Designing a minibinder against an actinomycete Fur family regulator

A tyrosine projects from a helix of the target, a Fur family transcriptional regulator from Actinomycetes, offering a ring for nonpolar contact and a hydroxyl for hydrogen bonding. Around it lie a leucine, threonines and charged side chains.

The target sequence is: MTRQRAAVRQALADCPGFVSAQELHALMGGAGVRVGLTTVYRALQDLERAGAADVVRDDVGERLYRHRPGAGHRHYLICRHCRRNQLLDADVVERWVADVVRSTGFADVEHTLELTGICGGCRSDVDAGGSGAPPPL

The starting 75-residue minibinder is: SQLKKIKKQAKANYEEFSRMFTKEYKEKDDGKYFPYYRFVRRPGGLLLVIYELYDENGNLLEEFILKYQLPPEDQ

A model of the two together, with the target as the first chain:
Amino acid sequence: MTRQRAAVRQALADCPGFVSAQELHALMGGAGVRVGLTTVYRALQDLERAGAADVVRDDVGERLYRHRPGAGHRHYLICRHCRRNQLLDADVVERWVADVVRSTGFADVEHTLELTGICGGCRSDVDAGGSGAPPPL
Amino acid sequence: SQLKKIKKQAKANYEEFSRMFTKEYKEKDDGKYFPYYRFVRRPGGLLLVIYELYDENGNLLEEFILKYQLPPEDQ
């Protein structure tokens, strides 16, 4: 029981973005982890209630979940051209920070991290404005 | 057919949903709880399977929606 819920938690943490319970269940099955679909749904609800997952609904009312690492720590990727932003899954950064805290013994450590760049839409505008070069990827 | 597989799986999911959530809610408040499931077809061959749990007063307590893309032969 708790092993199944731990497996769901880990599987969600490995996802880069929002997934449904149905999608996560399929990903887990493909990786050889056998858990019932209703168990996946329930575990995701528990993560949401605990503040460990964000939830949105799509246009037909299906719930989509995303791992939320650490309460109060949100890291964004921000386009320098249009200022559109995207919330990042920065679990690796949070683990590294936690390791640093443990190894140094510092208390009340704070960190900030924001990434800036040029989004896909703005990259297409920049690239297209100068030449007939093929689009990246 | 893919539709037959979906209906079979939907029944199995319903049985799990019913057992799990009825038990959970009875532990909080010993009452009667009414699980249901139903199919809803949407444009473009989309099939929804909707699981619902109601209390005695008709209040919706849990809702869980699955989506499937039906192949043309099942539309």
């Amino acid at each position: 029981m708790t092993r199944q819920r731990a497996a769901v938690r880990q599987a969600l943490a490995d996802c880069p973005g929002f997934v449904s319970a149905q999608e996560l269940h399929a990903l887990m099955g493909g990786a050889g982890v056998r858990v019932g679909l209703t168990t996946v749904y329930r575990a995701l609800q528990d993560l949401e209630r605990a503040g460990a997952a964000d939830v949105v609904r799509d246009d037909v009312g299906e719930r989509l979940y995303r791992h939320r690492p650490g309460a109060g720590h949100r890291h964004y990727l921000i386009c320098r051209h249009c200022r559109r932003n995207q919330l990042l899954d920065a679990d690796v950064v949070e683990r590294w920070v936690a390791d640093v805290v443990r190894s140094t013994g510092f208390a009340d450590v704070e960190h900030t991290l924001e990434l800036t760049g040029i989004c896909g839409g703005c990259r297409s505008d920049v690239d297209a404005g100068g030449s007939g070069a093929p689009p990246p990827l | 057919s893919q539709l037959k597989k979906i209906k079979k799986q939907a029944k199995a999911n319903y049985e799990e949903f019913s057992r799990m959530f009825t038990k959970e809610y009875k532990e909080k408040d010993d009452g009667k709880y009414f699980p249901y499931y139903r199919f809803v077809r949407r444009p473009g061959g989309l099939l929804l399977v909707i699981y619902e749990l109601y209390d005695e007063n008709g209040n919706l307590l849990e809702e869980f929606i699955l989506k499937y893309q039906l192949p043309p032969e099942d539309q």

All structures and effects on binding described here are computed, not measured. Each variant is compared with the parent, the best design so far.

That tyrosine is target Y41. The binder's first helix lies against target T38, T39, Y41 and R42, while its third strand runs past Y41 and L37 toward target Q22 and residues 57 to 63.

F64N is predicted to bind worse. On the binder's third strand, F64 rests against target A21, L37 and Y41. Asparagine stays against Y41 and hydrogen bonds to it and target R63, but loses A21 and L37. The new bonds apparently cannot replace that nonpolar contact.

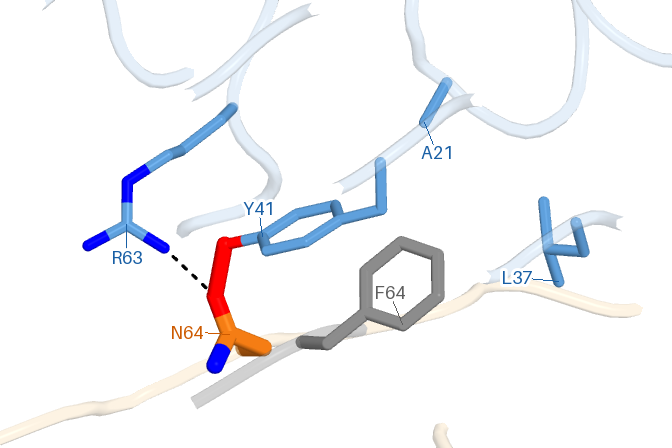
F64N near target A21, L37, Y41 and R63, with the old side chain gray, the new one orange and target residues blue. In every panel, a dashed line is a polar contact in that particular model; only those that persist from model to model count as bonds in the text.

With K67W, the design is far less likely to bind, by the model. Binder K67, on the same strand, forms salt bridges with target D58 and E62, touches V60 and makes a backbone hydrogen bond to Q22. Tryptophan yields no reliable placement of the binder, plausibly because a bulky, neutral ring suits this acidic patch poorly.

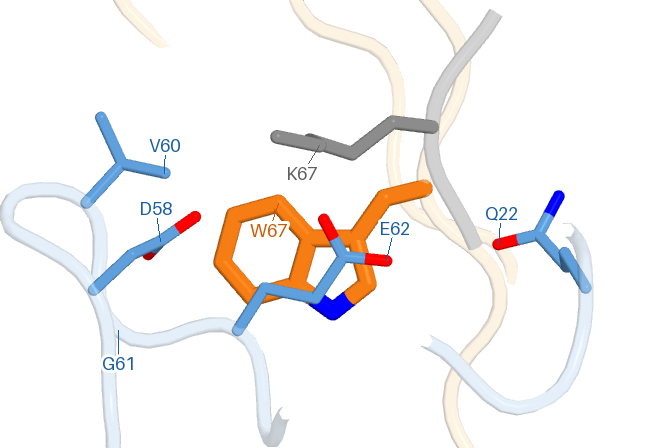
K67W with target Q22, D58, V60, G61 and E62.

L48E is expected to hurt greatly. Binder L48, on the second strand, leans on target V60, and with glutamate the model cannot settle on a complex. A negative charge against a valine, close to acidic target residues, is a likely cause.

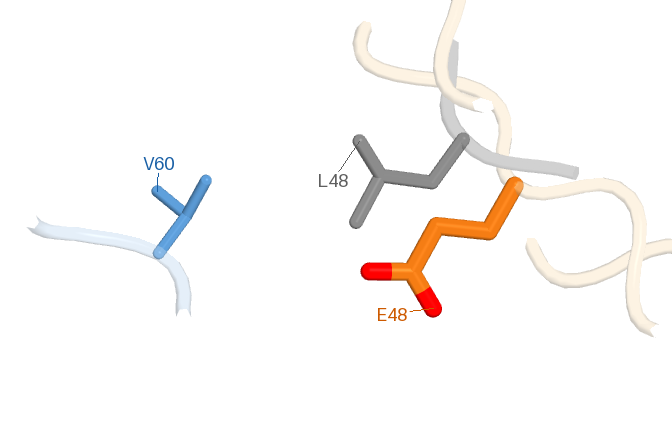
L48E with target V60.

Y68F comes out level in the prediction. On the third strand, either ring only grazes target Q22, so the hydroxyl seems dispensable. The starting design remains the parent.

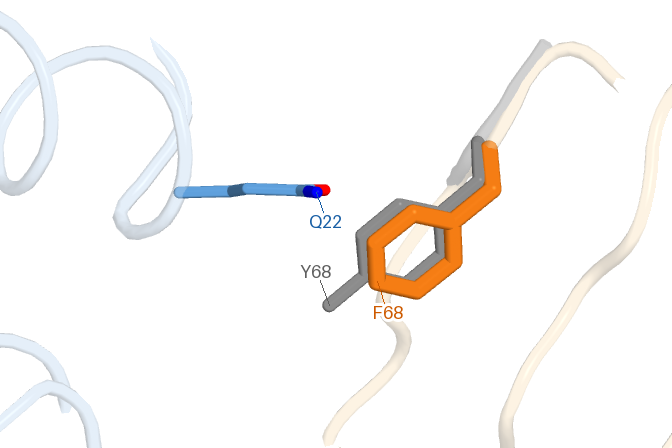
Y68F with target Q22.

F64H is computed to be unfavorable. Histidine keeps contact with target Y41 and hydrogen bonds to R63, but gives up A21 and L37, while binder F21 loses target Y41 and R42. As with asparagine, polarity seems a poor trade here, even with a ring.

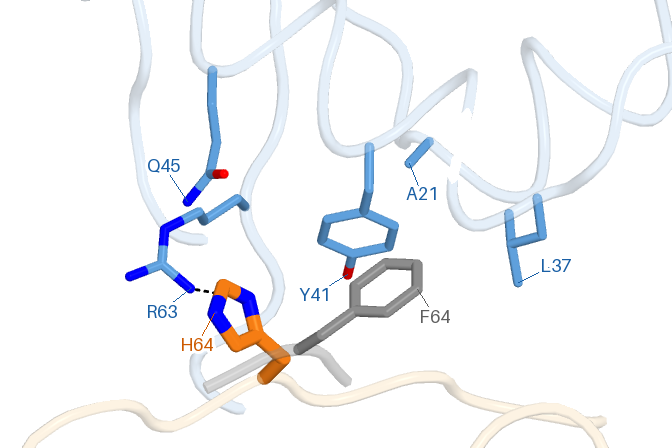
F64H with target A21, L37, Y41, Q45 and R63.

I65D comes out behind in the prediction. Binder I65, on the third strand, touches target G61. Aspartate instead forms a salt bridge with target R57 and a hydrogen bond to the R63 backbone, but sits near the negative charge of target E62. That repulsion, with binder L48 losing target V60, may outweigh the gains.

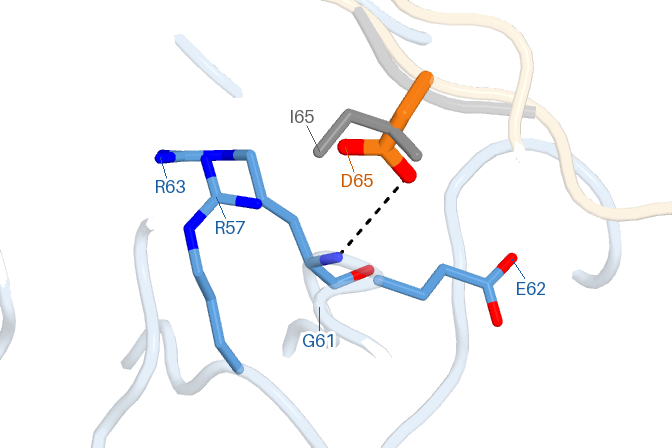
I65D with target R57, G61, E62 and R63, the old binder superimposed on the new pose.

E24F is predicted to bind worse. Binder E24, on the first helix, forms a salt bridge with target R42. Phenylalanine still lies against the arginine, but pairing with its charge appears to be worth more.

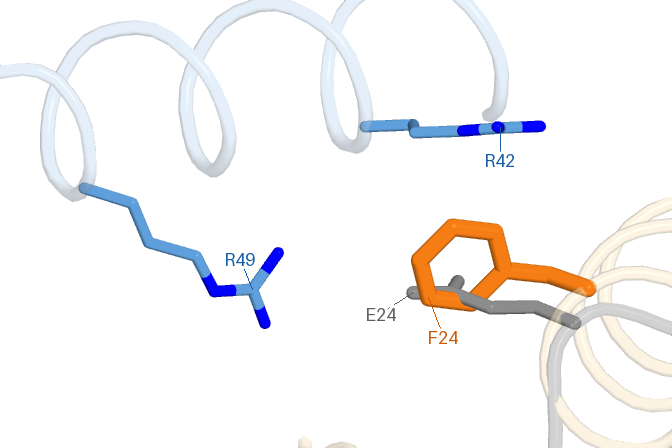
E24F with target R42 and R49.

The binder edit E62N leaves predicted binding about unchanged. This third-strand glutamate hydrogen bonds to target Q45 and forms a salt bridge with R49. Asparagine keeps Q45 and exchanges the bridge for a hydrogen bond to target Y41, apparently an even trade.

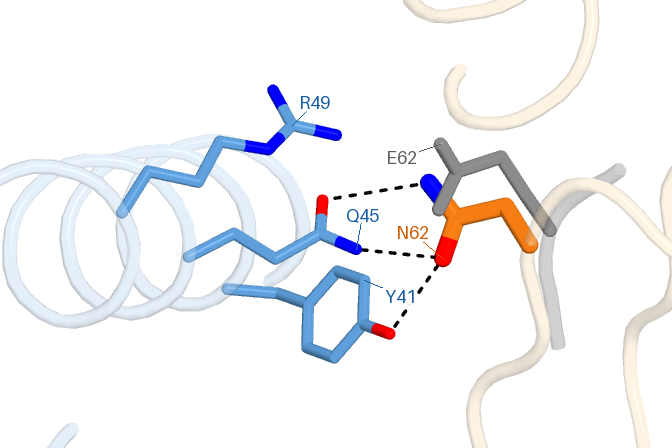
Binder E62N with target Y41, Q45 and R49.

L66A is expected to help. Binder L66, on the third strand, presses against target Q22 and L37, whereas alanine merely brushes target Q22 and E62. Meanwhile binder E16, on the first helix, gains contact with target G36 and a hydrogen bond to the L37 backbone, although binder E62 loses its bridge to target R49. Removing bulk may let the helix seat better. L66A is carried forward into the parent.

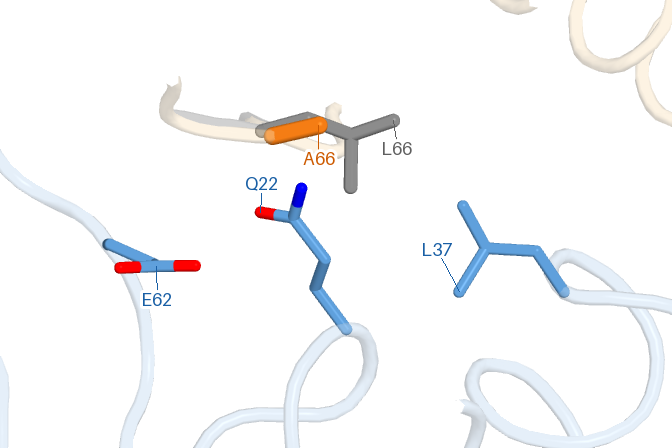
L66A with target Q22, L37 and E62.

F64E falls far behind in the prediction. Glutamate still touches target L37 and Y41 and hydrogen bonds to T38, but A21 is lost, as is a hydrogen bond from binder E62 to target Y41. Putting a charge into this largely nonpolar spot probably costs more than its hydrogen bond returns.

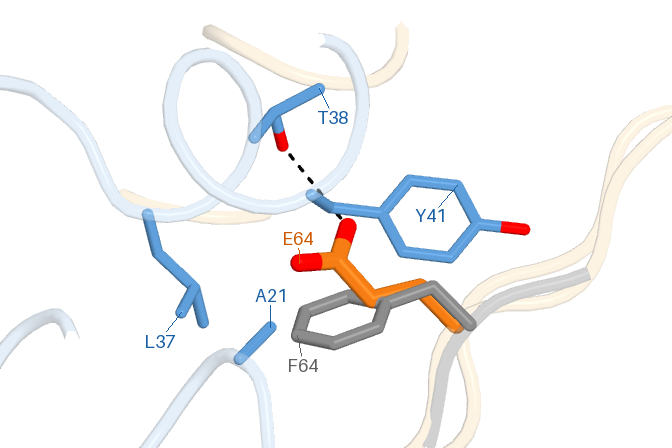
F64E with target A21, L37, T38 and Y41.

With F21L, the design is more likely to bind, by the model. On the binder's first helix, F21 contacts target T38, Y41 and R42, while leucine here keeps only R42. Binder E62 gains a salt bridge with that arginine, though binder K28 now brings a like charge near it. The smaller side chain may leave room for the bridge, but the contacts are a mixed explanation. The parent becomes L66A/F21L.

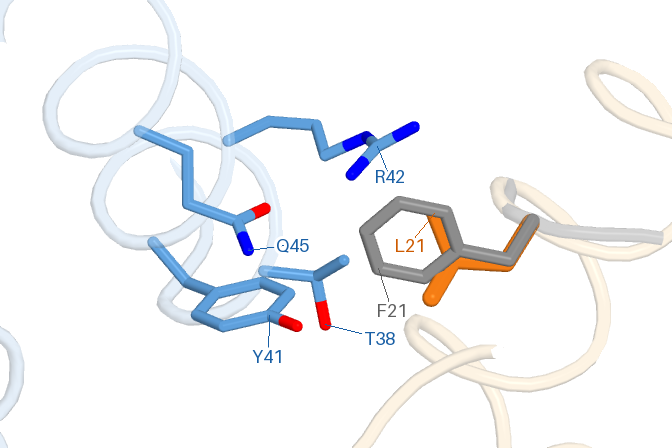
F21L with target T38, Y41, R42 and Q45.

A66G makes little difference to predicted binding. Glycine, like alanine, only skims target Q22 and E62, suggesting that smallness matters more than the methyl group. Alanine stays.

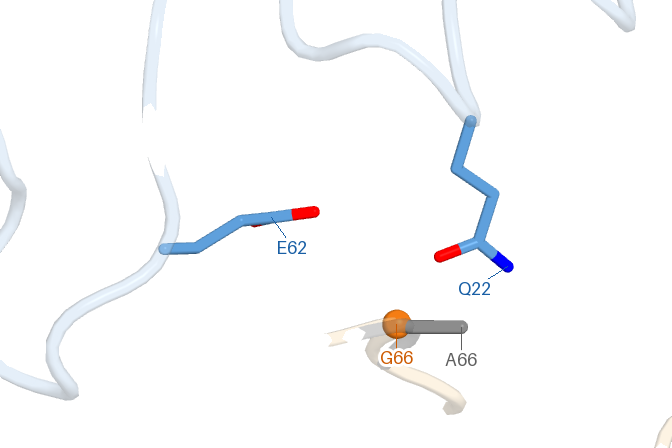
A66G with target Q22 and E62.

Y68F, tried on this parent, is again computed to be neutral. Both rings still sit at the fringe of target Q22, and tyrosine is retained.

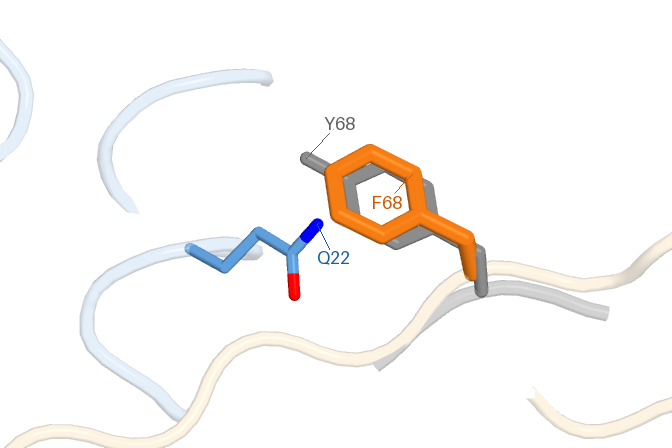
Y68F with target Q22.

The binder edit R42I is expected neither to help nor to hurt. This first-strand arginine hardly reaches target V60, and isoleucine makes no lasting target contact, so there seems little to lose.

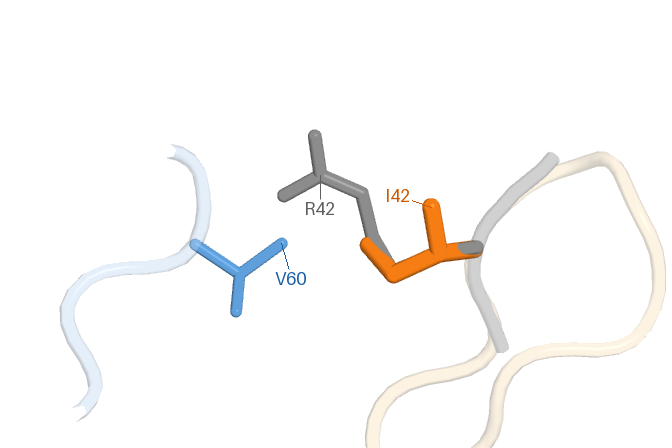
Binder R42I with target V60.

L21S is predicted to bind worse. Serine replaces leucine's packing against target R42 with a hydrogen bond. Even with binder E24 gaining a salt bridge to target R49, the design slips, suggesting that position 21 needs moderate nonpolar bulk, less than phenylalanine but more than serine.

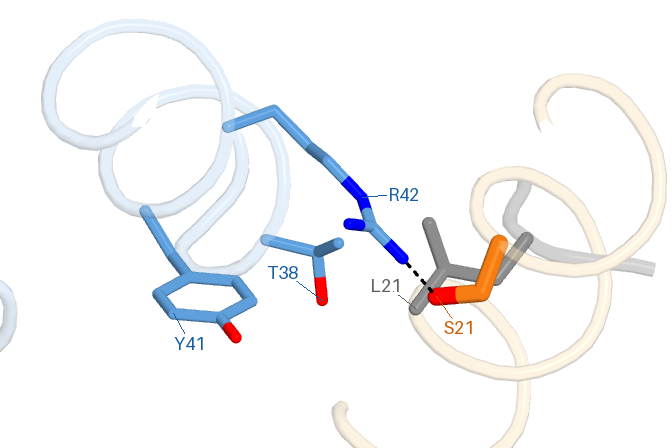
L21S with target T38, Y41 and R42.

F64M comes out ahead in the prediction. Methionine keeps target L37 and Y41 while letting go of A21, and binder E16 regains a hydrogen bond to target T39 that was lost with F21L. Since asparagine, histidine and glutamate also lose A21, the difference is probably that methionine stays nonpolar, and its flexibility may fit better than a rigid ring. The parent is now L66A/F21L/F64M.

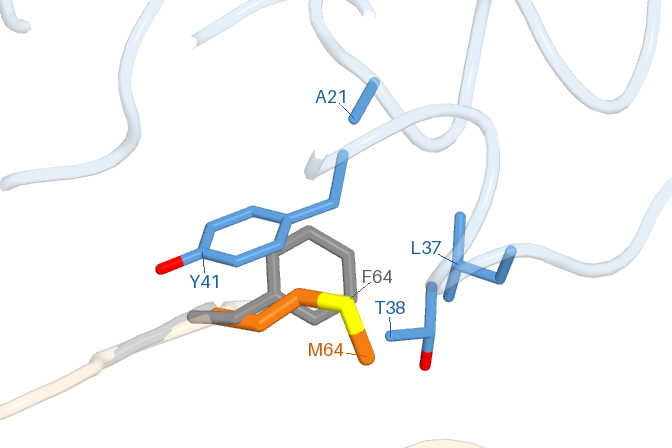
F64M with target A21, L37, T38 and Y41.

E16V is computed to be unfavorable. Binder E16 lies against target G36 and T38 and hydrogen bonds to T39 and to the backbone of L37 and T38. Valine scarcely reaches T38, and binder N13, F17 and L21 also lose target contacts. The carboxylate probably anchors the binder's helix at the start of the target's, where backbone amides lack partners.

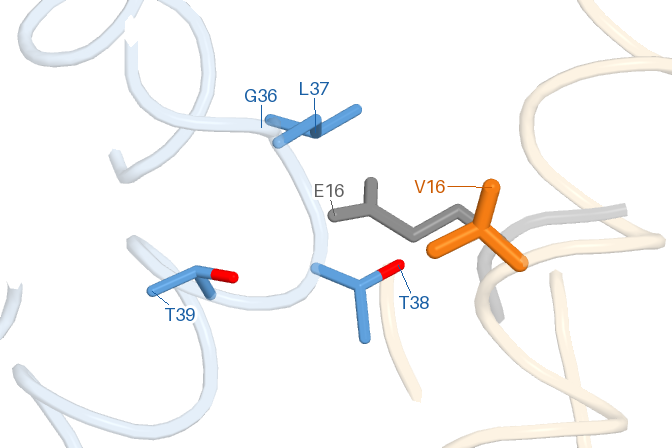
E16V with target G36, L37, T38 and T39.

The best design overall is L66A/F21L/F64M, which is predicted to bind far better than the start and has a confidently modelled interface.

Its sequence is: SQLKKIKKQAKANYEEFSRMLTKEYKEKDDGKYFPYYRFVRRPGGLLLVIYELYDENGNLLEEMIAKYQLPPEDQ

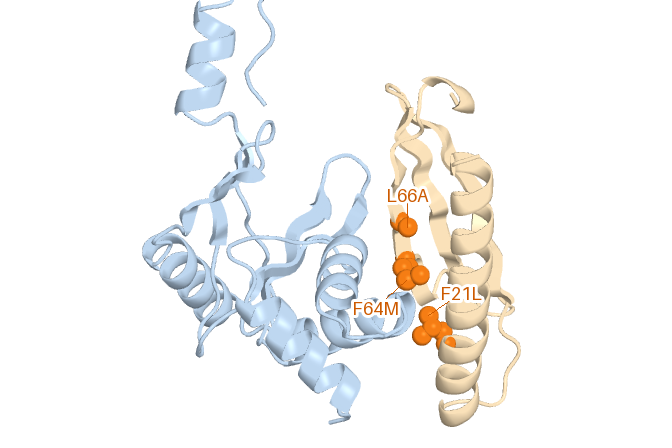
The final complex, with the target pale blue, the binder pale orange and side chains that differ from the start as orange spheres.

Against this target, the predictions favor a binder that covers L37 and Y41 with a flexible nonpolar side chain, methionine at binder position 64, beside a small residue at 66. On the binder's helix, they favor glutamate at 16 to hydrogen bond with target residues 37 to 39, leucine at 21 against target R42, and glutamate at 24 to pair with that arginine. On the strands, they favor lysine at 67 facing target D58 and E62, leucine at 48 against target V60, and isoleucine at 65. Binder positions 42, 62 and 68 tolerate the edits tried.

The predictions disfavor polar or charged residues at binder position 64, acids at 48 and 65, serine at 21, and nonpolar replacements for the charged residues at 16, 24 and 67. Here a new hydrogen bond or salt bridge seldom seems to repay the loss of well-matched nonpolar contact.